# Interface mutations in a minibinder against THEM4

The binder covers a surface of acyl-coenzyme A thioesterase THEM4 made up of an exposed strand edge, the acidic loop that follows it, and the end of a neighboring helix. All structures and binding outcomes described here are computational predictions, not measurements.

Target sequence: MLDSSANRCFVCGPGNDRGLGIPFRLDDDVCRAEFTPTESYAGYDGVVHGGILFCLLDDVMANWLYLQGKRCFTARAEVRYRQPLPVGTPVRMEGRLLRRKGRVAVIEGKVFRQDNDDVVVEATGSFMLDR

Starting design, an 86-residue minibinder: GRFSLPRVPFERPGLPITAFTVVDNRLEIEYRNGNILSKRFKSPREAVEAVRSVIEDAGRRASPEQQADVEEMIRVVDEALARAEQ

Predicted complex (target, then binder):
Amino acid sequence: MLDSSANRCFVCGPGNDRGLGIPFRLDDDVCRAEFTPTESYAGYDGVVHGGILFCLLDDVMANWLYLQGKRCFTARAEVRYRQPLPVGTPVRMEGRLLRRKGRVAVIEGKVFRQDNDDVVVEATGSFMLDR
Amino acid sequence: GRFSLPRVPFERPGLPITAFTVVDNRLEIEYRNGNILSKRFKSPREAVEAVRSVIEDAGRRASPEQQADVEEMIRVVDEALARAEQ
């Protein structure tokens, strides 16, 4: 295998048996995925941990680059938590490029409840391309 | 005109890409980890060039033992394109 650096990723790595196992897709200019957090991902009882929600954001933003063959590292992220997410609520997520300047890509990520399309959490991330 | 490269698999381990498809100006790339790219380009040729670029990027990190796999994958892409343009 020439490059399997994401194989053990907690969010999308198929080789991580303790990970979320989420497949991502880049559909034109939007990176997408879906996930239903179980009780194992709770913070307070019945409520999904905010760190789990950020993992989803970080990965949907990074995969916008990775699925186009670009390796990157998260340099900075600003996160806004809009509402708590009850355990068991299906979500979908989107990542979109906002701008690129040199080796820095600024990407927006959002996680939506599938039942009503409310934004649960969103972020803007700065990613440094490995070149 | 309609351009079509039905699913072209890569049968050897070596890169994270396992197959690609080009229909008109849309490229689909399947990855070993289950991830998928599906993206529209300005032309079928640009779509094919995009998959070549992904292979070449992965090849820059390949070990010397894996360079033959990179070269084979490039040949597979080029042969598929030649067949489709015939």

In the starting model, binder strand 3 pairs with the target backbone from Phe24 to Asp28. Binder strand 2 reaches target Asp28 and Leu67, and binder helix 1 lies against the target loop from Gly69 to Arg71. Each trial mutates the best design so far, called the baseline, and is compared with it.

## The paired strand and its surroundings

In trial 1, modeling suggests that I36T loosens binding relative to the baseline. Binder Ile36, in strand 3, forms backbone hydrogen bonds with target Phe24 and Leu26. Threonine could form the same bonds, so these contacts do not explain why the variant cannot be placed reliably on the target. Ile36 stays.

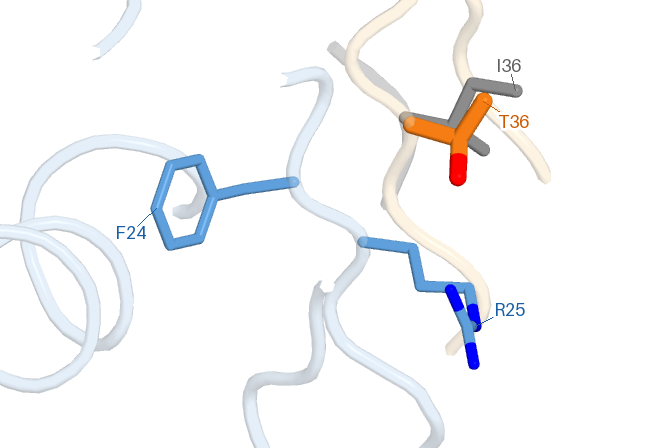
I36T is shown beside target Phe24 and Arg25, with the old side chain gray, the new one orange and target residues blue. In every panel, a dashed line is a polar contact in that particular model; some don't hold up in repeat predictions, and the text doesn't count them.

In trial 2, V70W lowers predicted affinity from the baseline. Binder Val70, in helix 2, has no stable contact with the target, yet the tryptophan variant has no well-defined binding mode. The bulky ring may disturb the binder's own packing, and valine is retained.

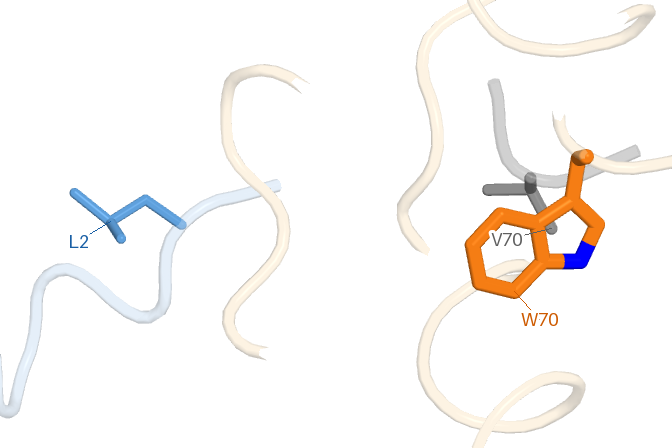
V70W is shown with target Leu2.

The N33D variant of trial 3 is expected to bind less tightly than the baseline. Binder Asn33 lies in a loop against target Pro14, and with aspartate the complex becomes uncertain. The side chains are similar in size, which suggests that negative charge, or loss of the amide donor, is unfavorable here. The mutation is dropped.

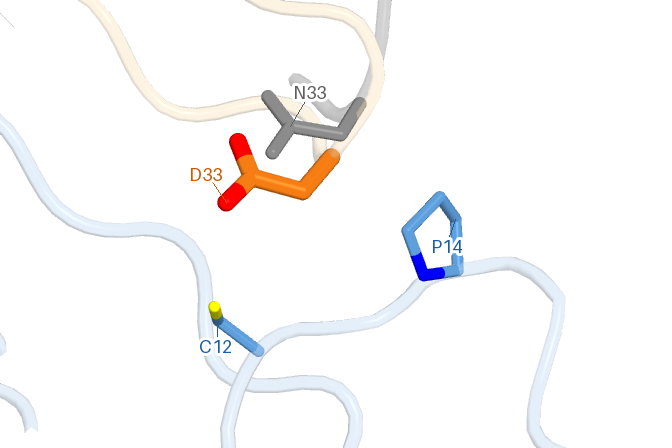
N33D is overlaid on the baseline pose near target Cys12 and Pro14.

The computed outcome of L37T, in trial 4, is a loss of binding. Binder Leu37, in strand 3, rests against target Leu26 and Gln68, whereas the variant finds no dependable placement. Shorter and more polar, threonine probably covers this patch less well. Leucine remains.

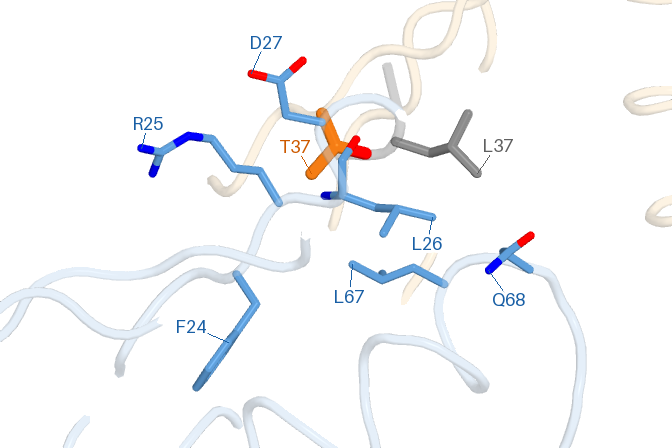
L37T is overlaid on the baseline pose among target Phe24, Leu26, Leu67 and Gln68.

Trial 5 modifies the binder through G14Q, and its predicted affinity holds about steady. Binder Gly14, in a loop, only grazes target Leu2 and Asp3, while Gln14 forms a backbone hydrogen bond with Leu2. A bond to the presumably flexible end of the target chain may be worth little. The baseline is unchanged.

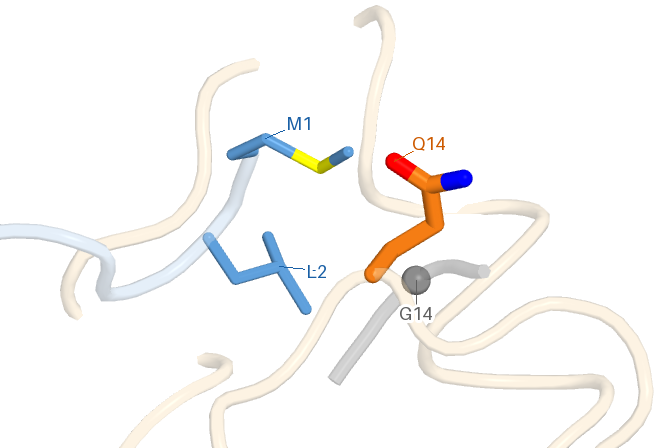
G14Q is shown with target Met1 and Leu2.

Should D57R be adopted (trial 6), the target is predicted to be held more weakly. Binder Asp57, in helix 1, forms a salt bridge with target Lys70. Arginine would bring a positive charge toward that lysine, a plausible reason why the variant lacks a reliable pose. Asp57 is kept.

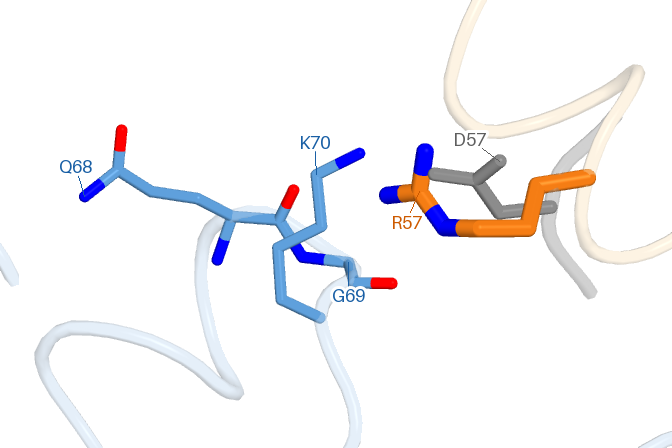
D57R is overlaid on the baseline pose beside target Gln68, Gly69 and Lys70.

In trial 7, modeling suggests that L37I and K39I together loosen binding. Binder Leu37 contacts target Leu26 and Gln68, while binder Lys39 lies against target Asp28, forms a salt bridge with Asp29 and hydrogen-bonds to Gln68. Isoleucine cannot supply lysine's polar interactions and differs from leucine in shape, so either mutation could account for the poorly defined complex. Neither is kept.

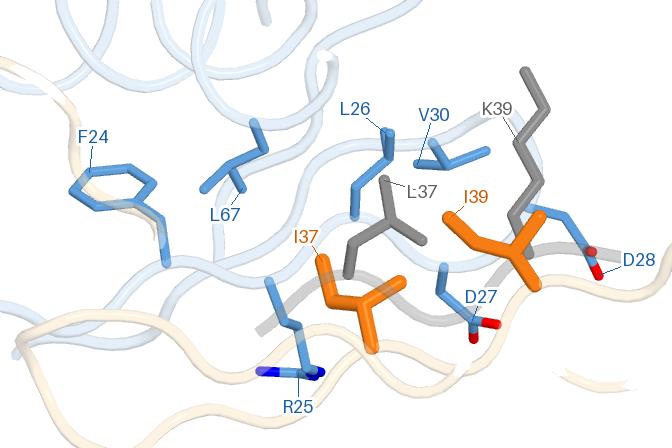
L37I and K39I are overlaid on the baseline pose along target Phe24 to Asp28, with Val30 and Leu67.

In trial 8, R40N lowers computed affinity relative to the baseline. Binder Arg40, in strand 3, hydrogen-bonds to target Asp28 through its backbone, and the variant's placement is uncertain. Asparagine could preserve that bond, so the cost may lie in removing positive charge near the acidic loop. Arg40 stays.

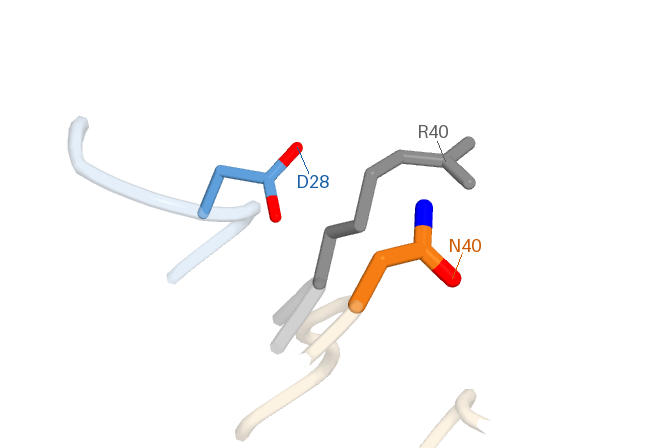
R40N is shown with target Asp28.

The variant with I36R and S38H, trial 9, is expected to bind less tightly than the baseline. Binder Ile36 pairs with the backbone of target Phe24 and Leu26, and binder Ser38 with that of Leu26 and Asp28. No convincing complex emerges for the variant. The larger side chains may hinder strand pairing, though their effects are not separated, and both are discarded.

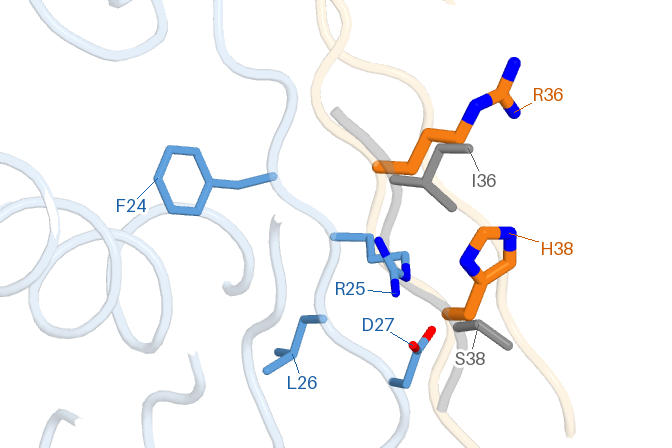
I36R and S38H are shown along target Phe24 to Asp27.

## Helix 1 and the hairpin of strands 2 and 3

The predicted outcome of R32P with R61Y, in trial 10, is a large gain in binding. Binder Arg61, in helix 1, sits near the like-charged target Arg71, whereas Tyr61 packs against that arginine and hydrogen-bonds to target Asp130. Binder Ile36 also gains contact with target Arg25. Binder loop position 32 makes no persistent target contact before or after, although proline may stiffen the turn. Replacing repulsion with packing is a likely contribution, but the trial does not isolate it. Both mutations enter the baseline.

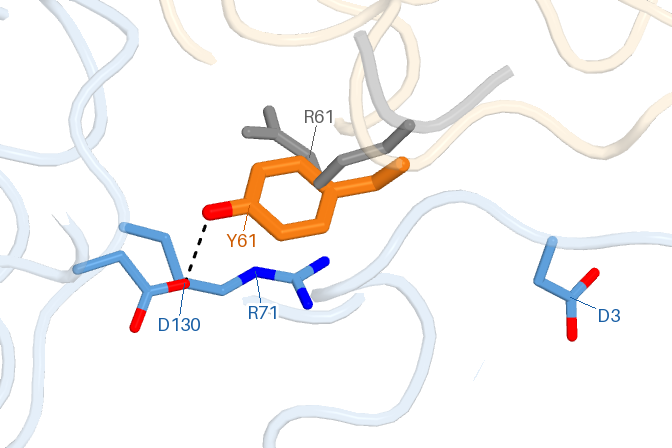
R61Y is shown with target Asp3, Arg71 and Asp130.

Trial 11 alters the binder through D57W, and its modeled affinity falls sharply. Tryptophan cannot replace the salt bridge from binder Asp57 to target Lys70, and the variant has no settled position. Together with D57R, this suggests that the site needs negative charge, a small side chain, or both. Aspartate remains.

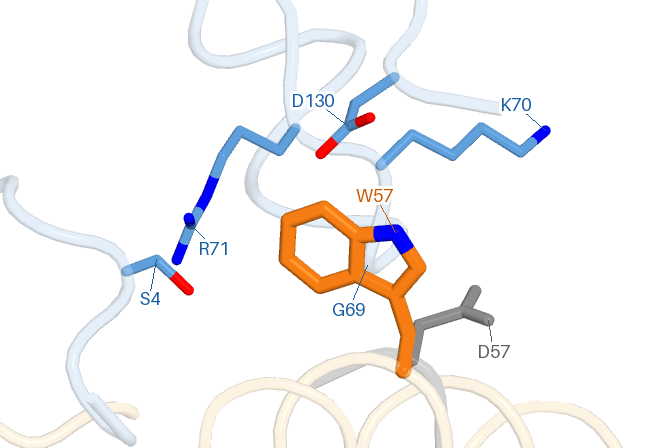
D57W is shown with target Gly69, Lys70, Arg71 and Asp130.

Should N35L and R60D be adopted (trial 12), the target is expected to be held far more weakly. Binder Asn35, in strand 3, hydrogen-bonds to the backbone of target Phe24 and touches Phe24 and Leu67. Binder Arg60, in helix 1, packs against target Arg131 despite their like charges. The variant gives no trustworthy complex: leucine may crowd the strand edge, or aspartate may sacrifice useful packing even as it relieves repulsion. Neither mutation is retained.

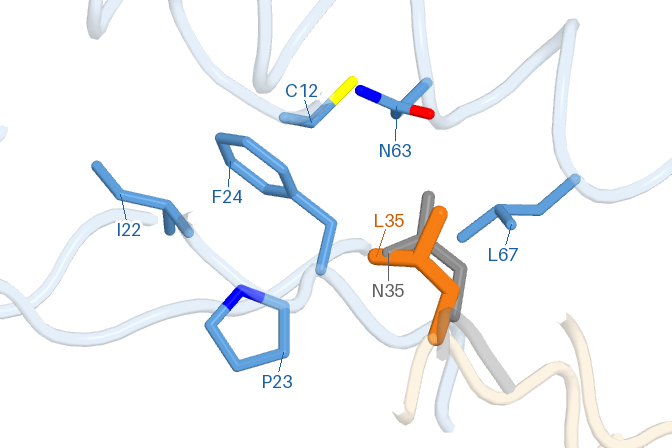
N35L is shown with target Cys12, Phe24, Asn63 and Leu67.

In trial 13, modeling suggests that Y31E greatly loosens binding. Binder Tyr31, in strand 2, lies against target Leu67 and hydrogen-bonds to its backbone, while the glutamate variant cannot be positioned with confidence. Glutamate removes the ring and the hydroxyl donor, and its charge is probably ill suited to the carbonyls at the end of the target helix. Tyr31 stays.

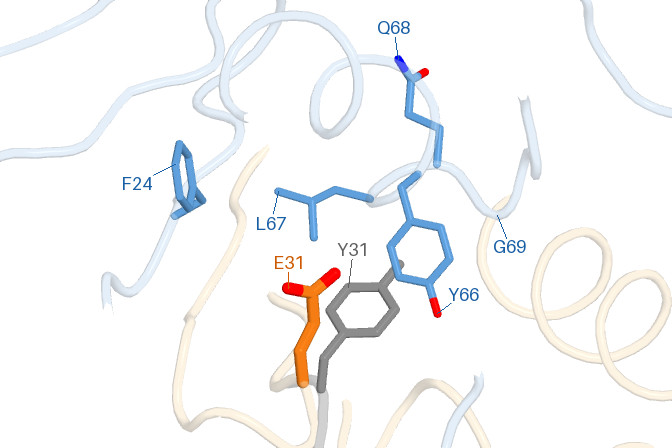
Y31E is overlaid on the baseline pose near target Phe24 and Tyr66 to Gly69.

In trial 14, N35G raises predicted affinity above the baseline. Binder Gly35 gives up asparagine's hydrogen bond to target Phe24 and only brushes Phe24 and Leu67, and binder Leu37 loses contact with target Gln68. The contacts therefore do not explain the gain. Glycine may relieve crowding or backbone strain beside the turn, which would also fit the result for the variant containing N35L. N35G is carried forward.

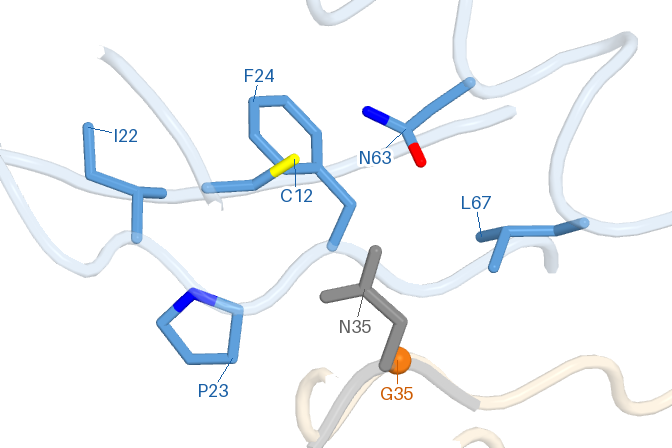
N35G is shown with target Cys12, Phe24, Asn63 and Leu67.

The I36T variant of trial 15 is expected to bind about as well as the current baseline. Binder Thr36 keeps the backbone bonds to target Phe24 and Leu26 but loses isoleucine's packing against Arg25. The same mutation is unfavorable in trial 1, so the intervening changes appear to make the interface more tolerant. The baseline keeps Ile36.

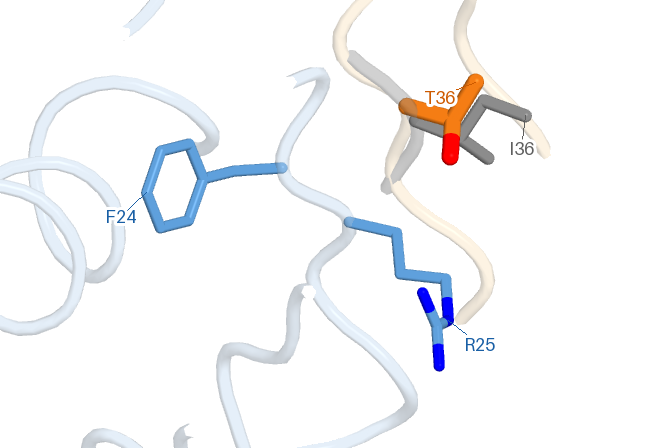
I36T is shown with target Phe24 and Arg25.

## Around the target's acidic loop and helix end

The computed outcome of R26M, in trial 16, is a loss of binding. Binder Arg26, in strand 2, forms a salt bridge with target Asp28, whereas methionine makes no lasting contact. Elsewhere, binder Tyr31, Pro32 and Asn33 gain packing against target Tyr66, Ser5 and Cys12, respectively, and binder Ile36 loses contact with target Arg25. The added packing apparently does not make up for the lost charge pair, and Arg26 is retained.

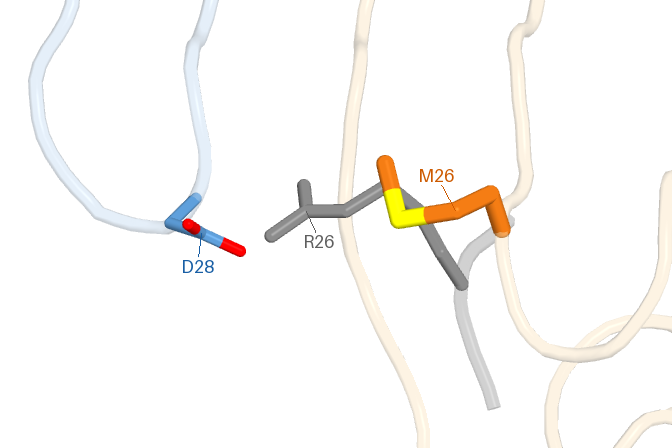
R26M is shown with target Asp28.

Trial 17 changes the binder through P32N, and its predicted affinity stays roughly level. Binder Pro32 only skims target Pro14. Asn32 hydrogen-bonds to target Tyr66, which binder Tyr31 now also contacts. These gains may be offset by a more flexible loop, and proline stays in the baseline.

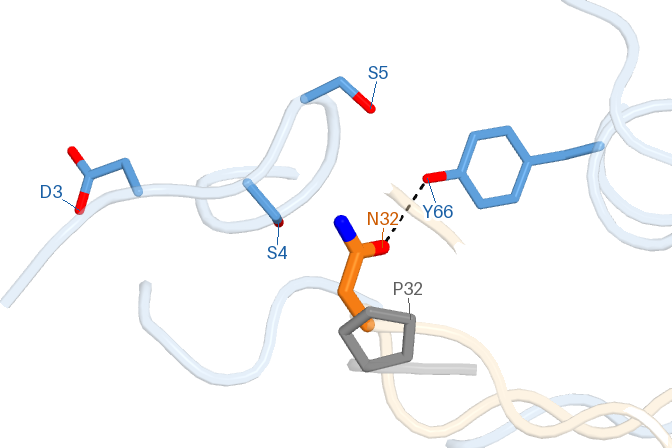
P32N is shown with target Asp3, Ser4, Ser5 and Tyr66.

Should A58L be adopted (trial 18), the target is predicted to be held more tightly. Binder Ala58, in helix 1, scarcely reaches target Gly69 and Arg71, while leucine packs against Gly69. Glycine leaves its backbone accessible, and the longer nonpolar side chain probably fills the space above it. A58L joins the baseline.

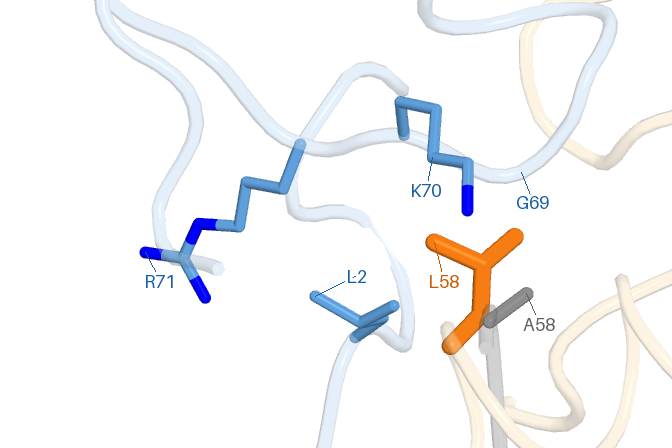
A58L is shown with target Leu2, Gly69, Lys70 and Arg71.

In trial 19, the modeled complex suggests that Y31F with L58V greatly loosens binding. Binder Phe31 still packs against target Tyr66 and Leu67 but lacks the hydroxyl that bonds to the Leu67 backbone. Binder Val58 still touches target Gly69, although binder Val54 no longer does. The missing hydrogen bond is a plausible cause, consistent with Y31E, but valine's shorter reach and lower helix propensity may also contribute. Neither mutation is kept.

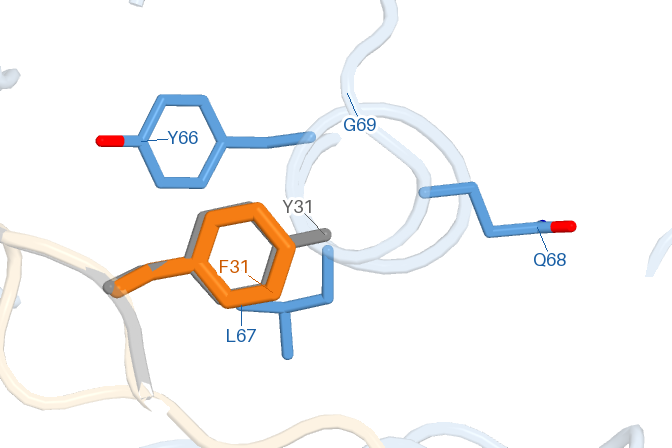
Y31F is shown with target Tyr66, Leu67, Gln68 and Gly69.

## The interface as a whole

The best design is that of trial 18, which carries R32P, N35G, A58L and R61Y. It is predicted to bind far better than the starting design, and its interface is modeled with confidence.

Final sequence: GRFSLPRVPFERPGLPITAFTVVDNRLEIEYPNGGILSKRFKSPREAVEAVRSVIEDLGRYASPEQQADVEEMIRVVDEALARAEQ

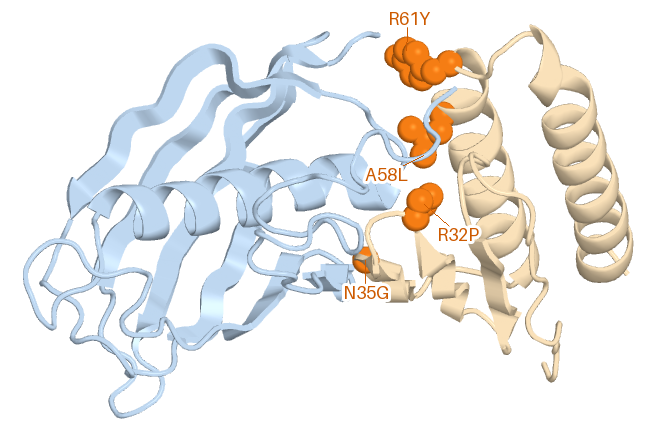
The final complex is shown with the target pale blue, the binder pale orange and the side chains that differ from the start as orange spheres.

The predictions favor a binder that pairs its backbone, at positions 36 and 38, with target Phe24, Leu26 and Asp28. Along this strand they favor glycine at binder position 35 and leucine at 37, against target Leu26. Positive charge suits the acidic loop, where binder Arg26 and Lys39 form salt bridges with target Asp28 and Asp29, and binder Arg40 lies nearby.

At the target helix, the models favor binder Tyr31, with a ring for packing and a hydroxyl for the backbone of target Leu67, and a neutral Asn33, which bonds to target Asn63. On binder helix 1, they favor aspartate at 57 for target Lys70 and Arg131, and nonpolar Val54 and Leu58 over target Gly69. Binder Tyr61, against target Arg71 and Asp130, is favored as introduced together with Pro32.

The predictions argue against acidic residues at binder positions 31 and 33, bulky or positive residues at 57, threonine at 37, tryptophan at 70, and loss of arginine at 26 or 40. They favor matched charge and close fit over added contacts as such, since new hydrogen bonds from binder loop positions 14 and 32 bring no clear computed gain.